# Side chains at a nanobody interface with a Natronococcus protein

The target was a carboxypeptidase regulatory-like domain-containing protein from Natronococcus, possibly represented here by a single domain.

Target sequence: MRTTRSLVLEVDTDEVLLGEPVTVRVRDRLQNPIEGVTVSSRRKAVRTDETGRCQLTFHAPGLWSLTATKSSEGELTYRPATALIRAVTRPAMAQRVRRIAACSE

Starting nanobody (VHH): EVQLVESGGGVVQPGGSLRLSCAASGSGFDLLIMYWYRQAAGIERELIATIFPDGDTNYVDSVKGRFTISRDNSENTMYLQMNSLRAEDTGLYYCAAIAEVRGDLYQYWGQGTLVTVSS

The predicted pose of the binder on its target:
Amino acid sequence: MRTTRSLVLEVDTDEVLLGEPVTVRVRDRLQNPIEGVTVSSRRKAVRTDETGRCQLTFHAPGLWSLTATKSSEGELTYRPATALIRAVTRPAMAQRVRRIAACSE
Amino acid sequence: EVQLVESGGGVVQPGGSLRLSCAASGSGFDLLIMYWYRQAAGIERELIATIFPDGDTNYVDSVKGRFTISRDNSENTMYLQMNSLRAEDTGLYYCAAIAEVRGDLYQYWGQGTLVTVSS
Repeated sequence: MRTTRSLVLEVDTDEVLLGEPVTVRVRDRLQNPIEGVTVSSRRKAVRTDETGRCQLTFHAPGLWSLTATKSSEGELTYRPATALIRAVTRPAMAQRVRRIAACSE
Repeated sequence: EVQLVESGGGVVQPGGSLRLSCAASGSGFDLLIMYWYRQAAGIERELIATIFPDGDTNYVDSVKGRFTISRDNSENTMYLQMNSLRAEDTGLYYCAAIAEVRGDLYQYWGQGTLVTVSS
């Protein structure tokens, strides 16, 4: 009998700074962590550890799609998952604040 | 380093079939995790099918039972057989692959092949 387990992608925040590692967690619908999940972004992939965690770093700003997949284990199959995360620059945030202040003067 | 080239896209009628190919260059084809993604106008790319090095496959619900992903390691080529095509299957189809290089995992992309299902 084949059993399907849905992957659930979780991130602590949906907005991250370029160059800073972001922890991604993969669980099932019952909150159990899932090891060995391939989490891929546009150019890189990582695998989750025994706590269901992995780290990714983004080096270009924008909206990034993350995809989680895992190979079947006997009769257990895994439904893939997708999540979105926004990567932003620290200098862009600081520059926006300076521009607002300059304009009010 | 992996280069991917898709082919086989075209115009088909609803209910029709089409077979896409993704030819890979570079070493280690038999070790790649490979994917098909599709992108409709105005939508982010969506994963539709996965094939692992051991031949295990995985599909999203919207294509399950209609699409079949496969690989031929002797030809360094992955395929997507698409049956019972619907208008909503129209889009640009990308292959992607994950390769390990010196302990790190990298994802590579093709340029895409267009599938149009005319109603």

The site spanned strands and loops, mainly within target Thr38–Arg47, Thr67–Ser72 and Thr77–Pro80. Numbering runs sequentially along each chain and follows no antibody scheme.

Each step made one mutation in the baseline, the best design up to that point. Every structure and outcome described here was computed rather than measured.

## 1. F52L

With F52L, the complex was predicted to be far less stable. In the binder's CDR2, Phe52 had rested against target Thr69, Lys70 and Ser71, whereas the leucine variant could not be placed reliably. A broad, flat ring probably covered this stretch better than a branched chain could.

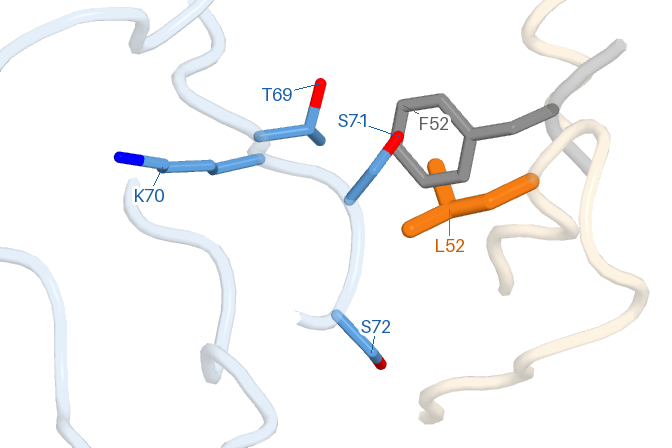
F52L, with the old side chain gray, the new one orange, and target Thr69, Lys70, Ser71 and Ser72 blue. Each close-up shows one of several predicted models, with close polar atoms joined by dashes; the description keeps to bonds found in a majority of the models.

## 2. N58H

Under N58H, the modelled interface became stronger, and this variant became the baseline. Like asparagine, histidine at this CDR2 position lay against target Pro80, which its ring may have covered better. Elsewhere, binder Gln107 gained a hydrogen bond to the target's Ser41 backbone, and binder Lys64 no longer sat near the like charge of target Arg79.

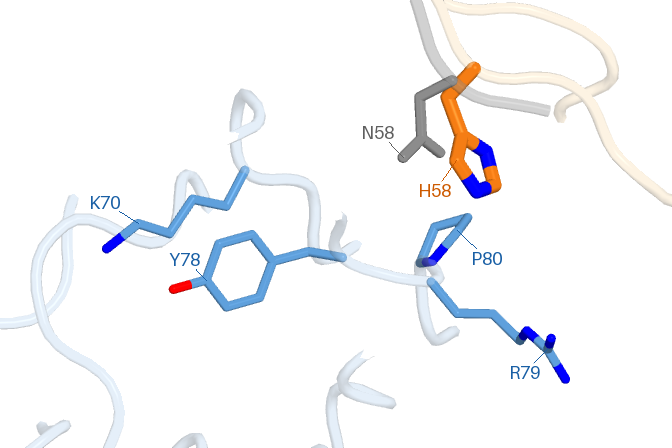
N58H beside target Lys70, Tyr78, Arg79 and Pro80.

## 3. Y35E

Relative to the baseline, Y35E was predicted to strongly disfavor complex formation. Tyr35 in CDR1 had hydrogen-bonded to target Thr69, and glutamate left the binding arrangement uncertain. Losing the ring and burying a charge beside neutral hydroxyls may both have been costly.

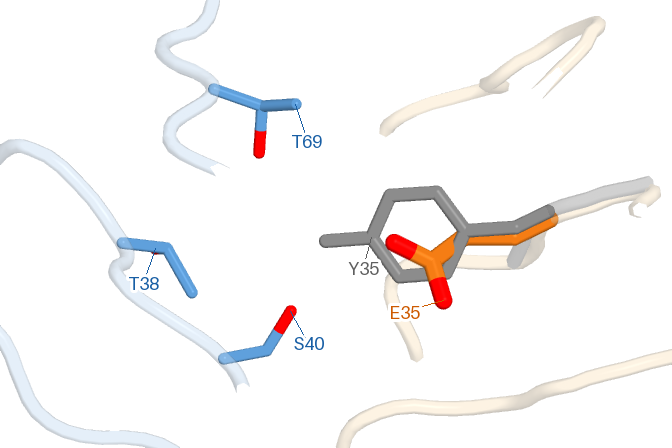
Y35E beside target Thr38, Ser40 and Thr69.

## 4. L105Y

Variant L105Y behaved in the prediction as a severely compromised binder. Leu105 in CDR3 had shared a backbone hydrogen bond with target Ala45 and nestled against Ala45, Val46 and Arg47. No dependable complex emerged with tyrosine, perhaps because its ring was too bulky for this close pairing.

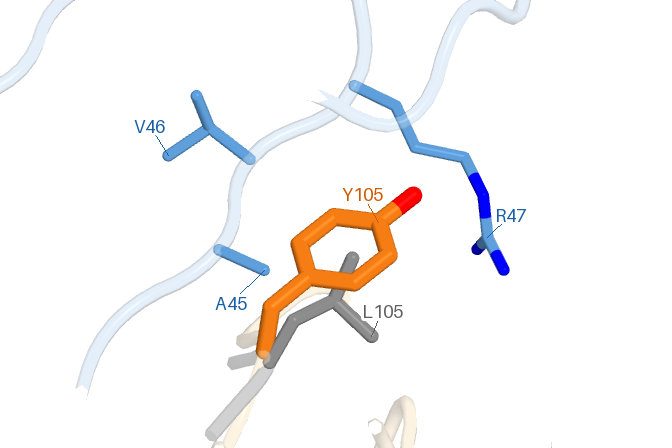
L105Y laid onto the earlier design's pose, beside target Ala45, Val46 and Arg47.

## 5. P53S

With P53S, the computed complex was about as stable as before, so the baseline kept proline. Neither residue at this CDR2 position touched the target consistently. Binder His58 gained contact with target Tyr78 and hydrogen bonds to the Lys70 and Tyr78 backbones, while binder Gln107 lost its bond to target Ser41.

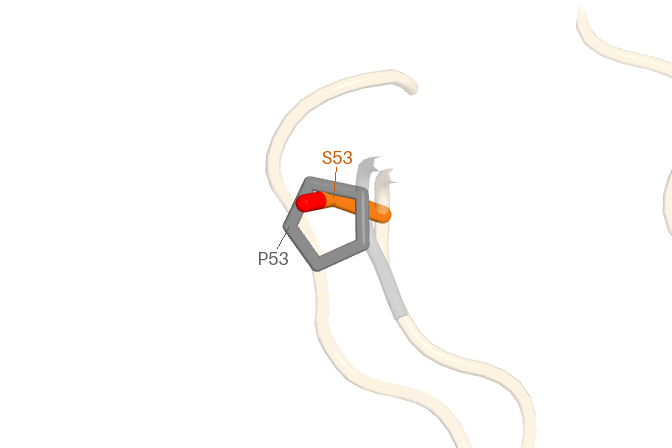
P53S, with no target residue near enough to draw.

## 6. L105V

Under L105V, the predicted interface became much weaker. Where binder Leu105 had spanned target Ala45 to Arg47, valine gave no trustworthy placement. Since a shorter, beta-branched residue and a larger aromatic one both fared badly, leucine's particular shape probably mattered.

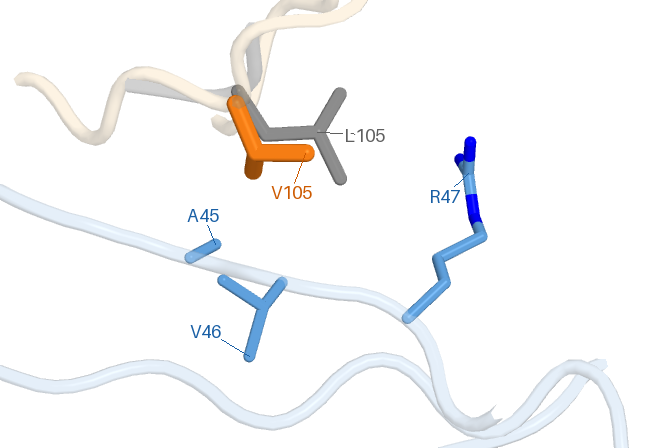
L105V laid onto the earlier design's pose, beside target Ala45, Val46 and Arg47.

## 7. D56S

Relative to the baseline, D56S seemed to favor complex formation in the model, and it was carried forward with His58. Asp56 in CDR2 had hydrogen-bonded to target Ser71 and Ser72. Serine kept only the bond to the Ser72 backbone but also settled against that residue. A small neutral group costs less to strip of water than a carboxylate, which may have outweighed the lost bonds.

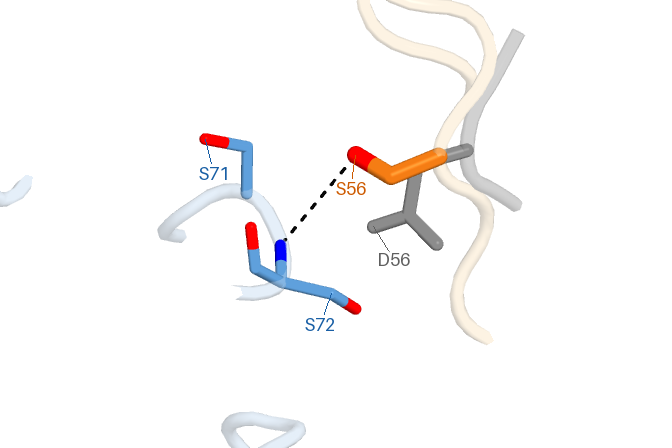
D56S beside target Ser71 and Ser72.

## 8. Y106F

Variant Y106F was predicted to bind about as well as the baseline and was not retained. Either ring at this CDR3 position leaned on target Lys44, suggesting that the hydroxyl was dispensable. Binder Trp109 gained contact with target Arg42 without evident benefit.

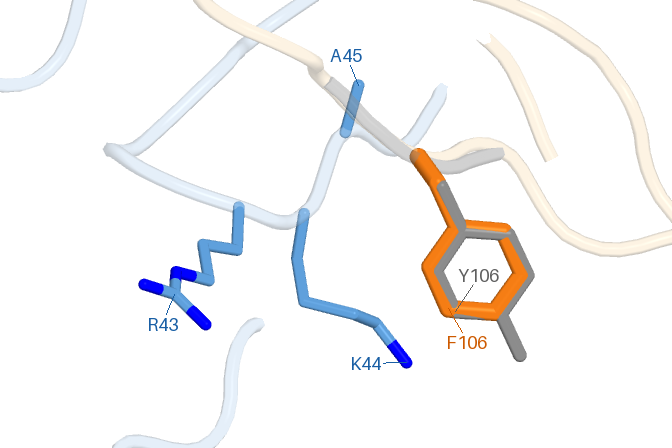
Y106F beside target Arg43, Lys44 and Ala45.

## 9. F52P

Once the binder acquired F52P, the modelled complex was far less stable. The ring that had covered target Thr69 to Ser71 was gone, and no convincing arrangement remained. Proline also restricts the backbone and may have distorted CDR2.

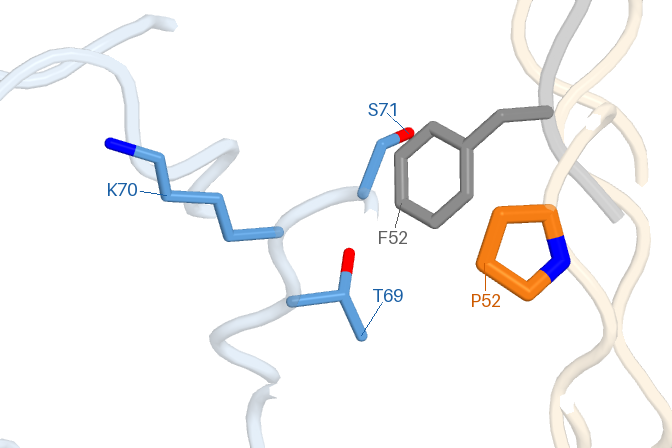
F52P beside target Thr69, Lys70 and Ser71.

## 10. Y106D

Under Y106D, the computed interface became weaker. Aspartate replaced the ring's contact with target Lys44 by a salt bridge. Exposed salt bridges often contribute little, and a ring against the lysine's hydrocarbon stem was apparently worth more.

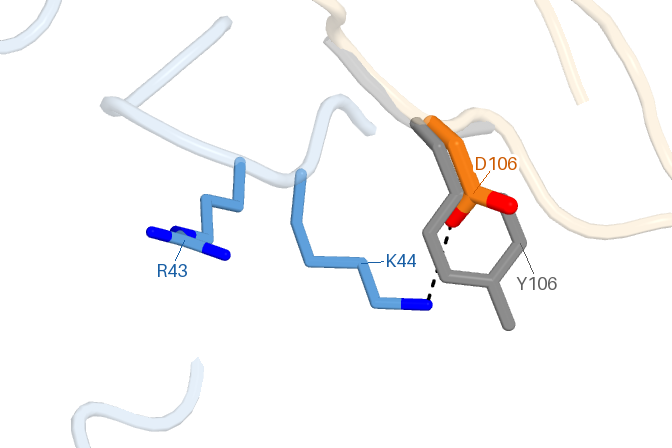
Y106D beside target Arg43 and Lys44.

## 11. Q107Y

Compared with the baseline, Q107Y was predicted to sharply disfavor complex formation. Gln107 in CDR3 had rested on target Arg43 and hydrogen-bonded to Ser40 and the backbones of Ser41 and Arg43. The tyrosine variant had no well-defined position on the target, possibly because a rigid ring could not reproduce the flexible amide's bonds.

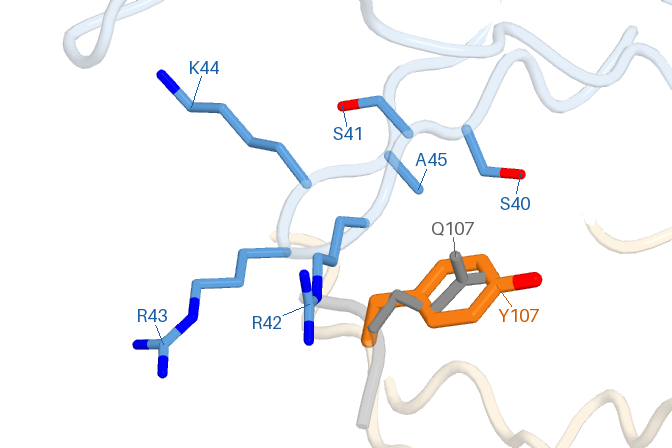
Q107Y beside target Ser40 through Ala45.

## 12. H58W

Variant H58W behaved in the model as an improved binder and became the baseline, retaining Ser56. In the preceding baseline, binder His58 had only grazed target Tyr78, whereas tryptophan lay against target Pro80. Aromatic faces pair well with proline rings, and the large indole probably supplied more surface.

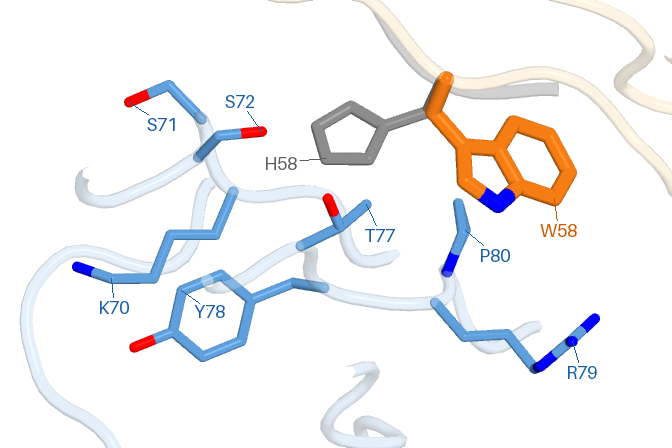
H58W beside target Lys70 through Ser72 and Thr77 through Pro80.

## 13. F52Q

With F52Q, the complex was expected to be much less stable. Glutamine touched and hydrogen-bonded to target Ser71 but gave up the ring's contacts with Thr69 and Lys70. Binder Ser56 also lost its hold on target Ser72. As with leucine and proline, the missing aromatic surface was the likely cause.

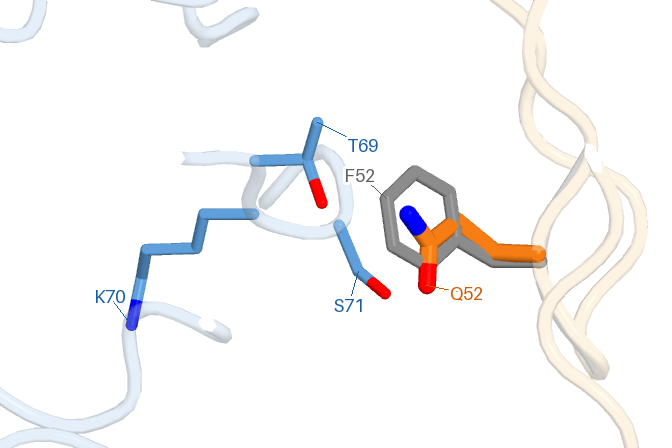
F52Q beside target Thr69, Lys70 and Ser71.

## 14. S56R

Under S56R, the modelled interface became far weaker. Arginine kept serine's contacts with target Ser72, and binder Gln107 regained its bond to target Ser41, but binder Phe52 lost contact with target Thr69. The long, charged chain may have shifted CDR2, although the contacts only partly explained so large a drop.

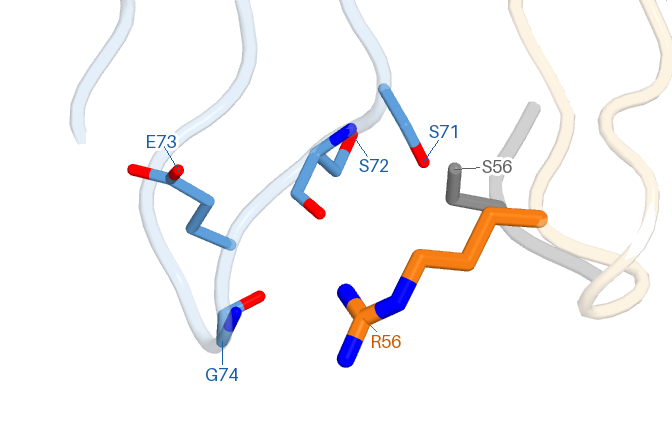
S56R beside target Ser71, Ser72, Glu73 and Gly74.

## 15. W58I

Relative to the baseline, W58I seemed to disfavor complex formation in the prediction. Isoleucine still met target Pro80, and binder Gln107 gained the bond to target Ser41. However, binder Ile33 and Ser56 no longer fitted against target Thr38 and Ser72, respectively. Hydrophobicity alone apparently could not replace the broad indole.

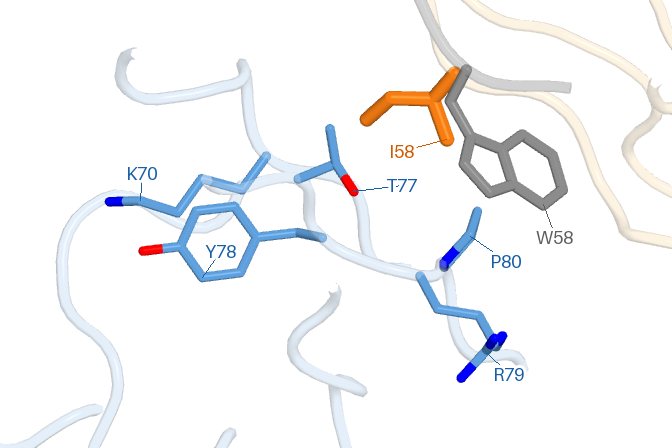
W58I beside target Lys70 and Thr77 through Pro80.

## 16. Y35R

Variant Y35R was predicted to be a badly compromised binder. Arginine hydrogen-bonded to target Ser40 and Thr69 but lacked tyrosine's packing against Thr69. Binder Gln107 exchanged its bonds to target Ser40 and Arg42 for one to Ser41, and binder Leu47 parted from target Pro80. Arginine may thus have disrupted a neighboring network while forming its own bonds.

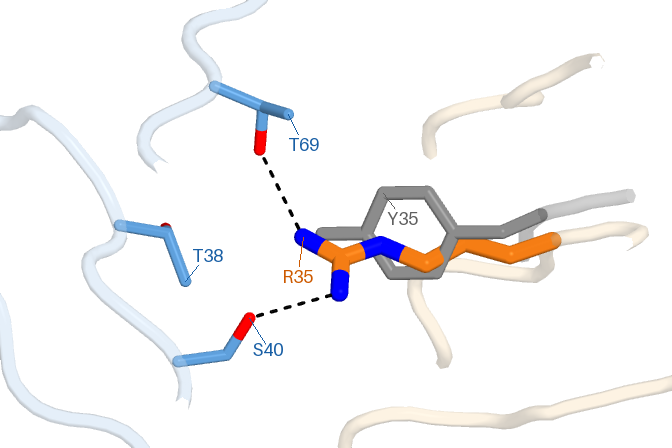
Y35R beside target Thr38, Ser40 and Thr69.

## 17. Y35L

With Y35L, the computed complex was far less stable. Leucine kept neither the hydrogen bond nor the packing with target Thr69, and binder Ile98 lost touch with target Ala45. Taken with glutamate and arginine, this suggested that the position needed tyrosine's combination of reach, ring and neutral hydroxyl.

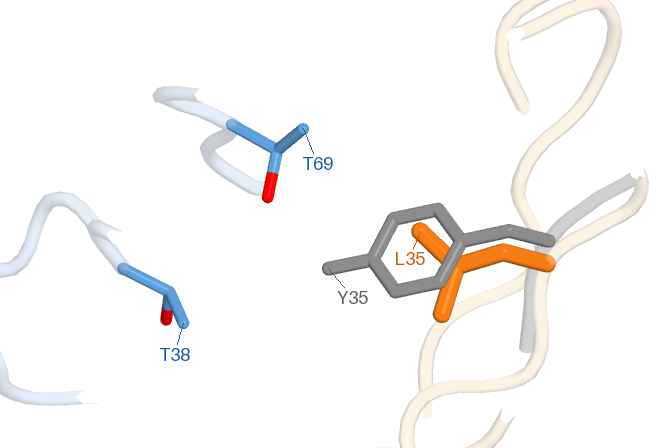
Y35L beside target Thr38 and Thr69.

## 18. I33T

Under I33T, the predicted interface became much weaker. Ile33 in CDR1 had sat against target Thr38, while threonine made no lasting contact. Binder Ser56 also disengaged from target Ser72. The larger nonpolar chain may have helped seat both loops.

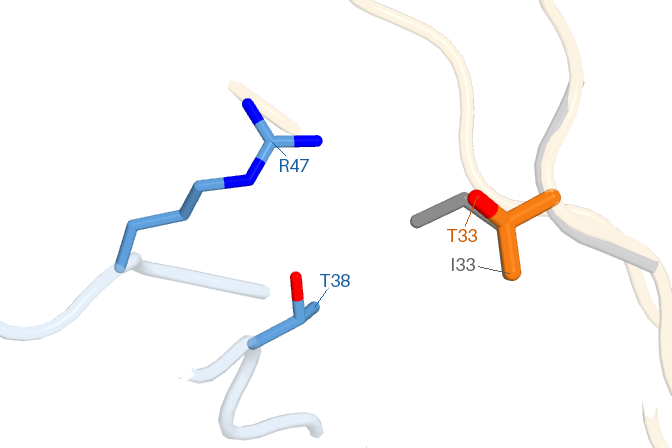
I33T beside target Thr38 and Arg47.

## 19. I98V

Relative to the baseline, I98V left predicted complex formation essentially unaffected and was not retained. Ile98 in CDR3 had touched target Ala45, and valine touched both Ala45 and Thr38. Either beta-branched hydrophobic residue appeared to fit.

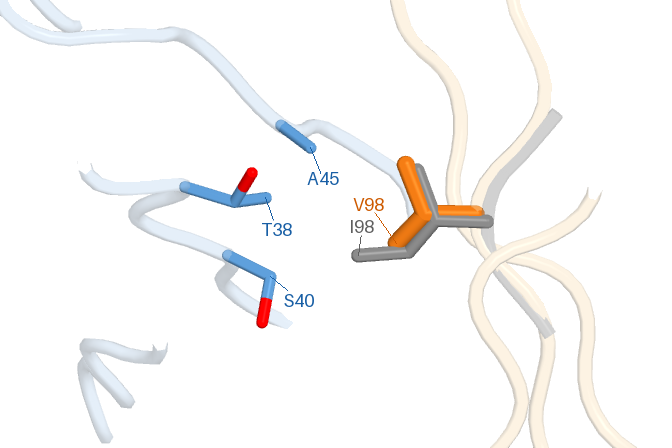
I98V beside target Thr38, Ser40 and Ala45.

## The resulting design and the target's preferences

The best design was D56S/N58W, reached at step 12 by way of His58. It was predicted to bind far better than the starting nanobody.

Final sequence: EVQLVESGGGVVQPGGSLRLSCAASGSGFDLLIMYWYRQAAGIERELIATIFPDGSTWYVDSVKGRFTISRDNSENTMYLQMNSLRAEDTGLYYCAAIAEVRGDLYQYWGQGTLVTVSS

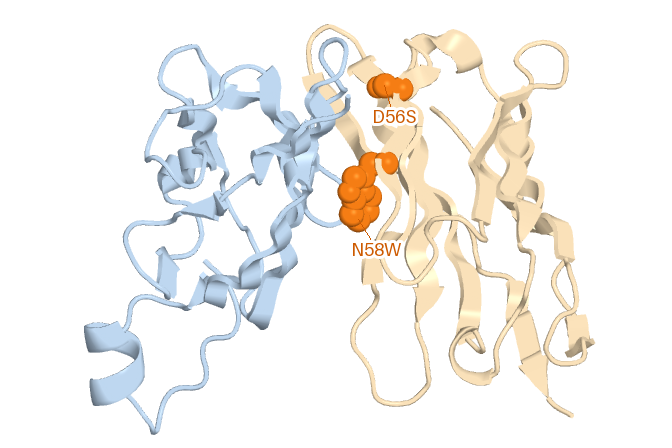
The final complex, with the target pale blue, the binder pale orange, and the side chains changed by D56S/N58W as orange spheres.

The predictions favored aromatic side chains across the site: binder Tyr35 on target Thr69, binder Phe52 across target Thr69–Ser71, binder Trp58 on target Pro80, and tyrosine or phenylalanine at binder position 106 on target Lys44. They also favored well-fitted aliphatic residues, with binder Ile33 on target Thr38, binder Leu105 along target Ala45–Arg47, and isoleucine or valine at binder position 98.

Polar contacts fared best with neutral partners: a small serine at binder position 56 for target Ser72, and glutamine at 107 for target Ser40–Arg43. The predictions argued against the charged residues tried at binder positions 35, 56 and 106, against resizing Leu105 or enlarging Gln107, and against giving up close packing for an extra hydrogen bond or salt bridge.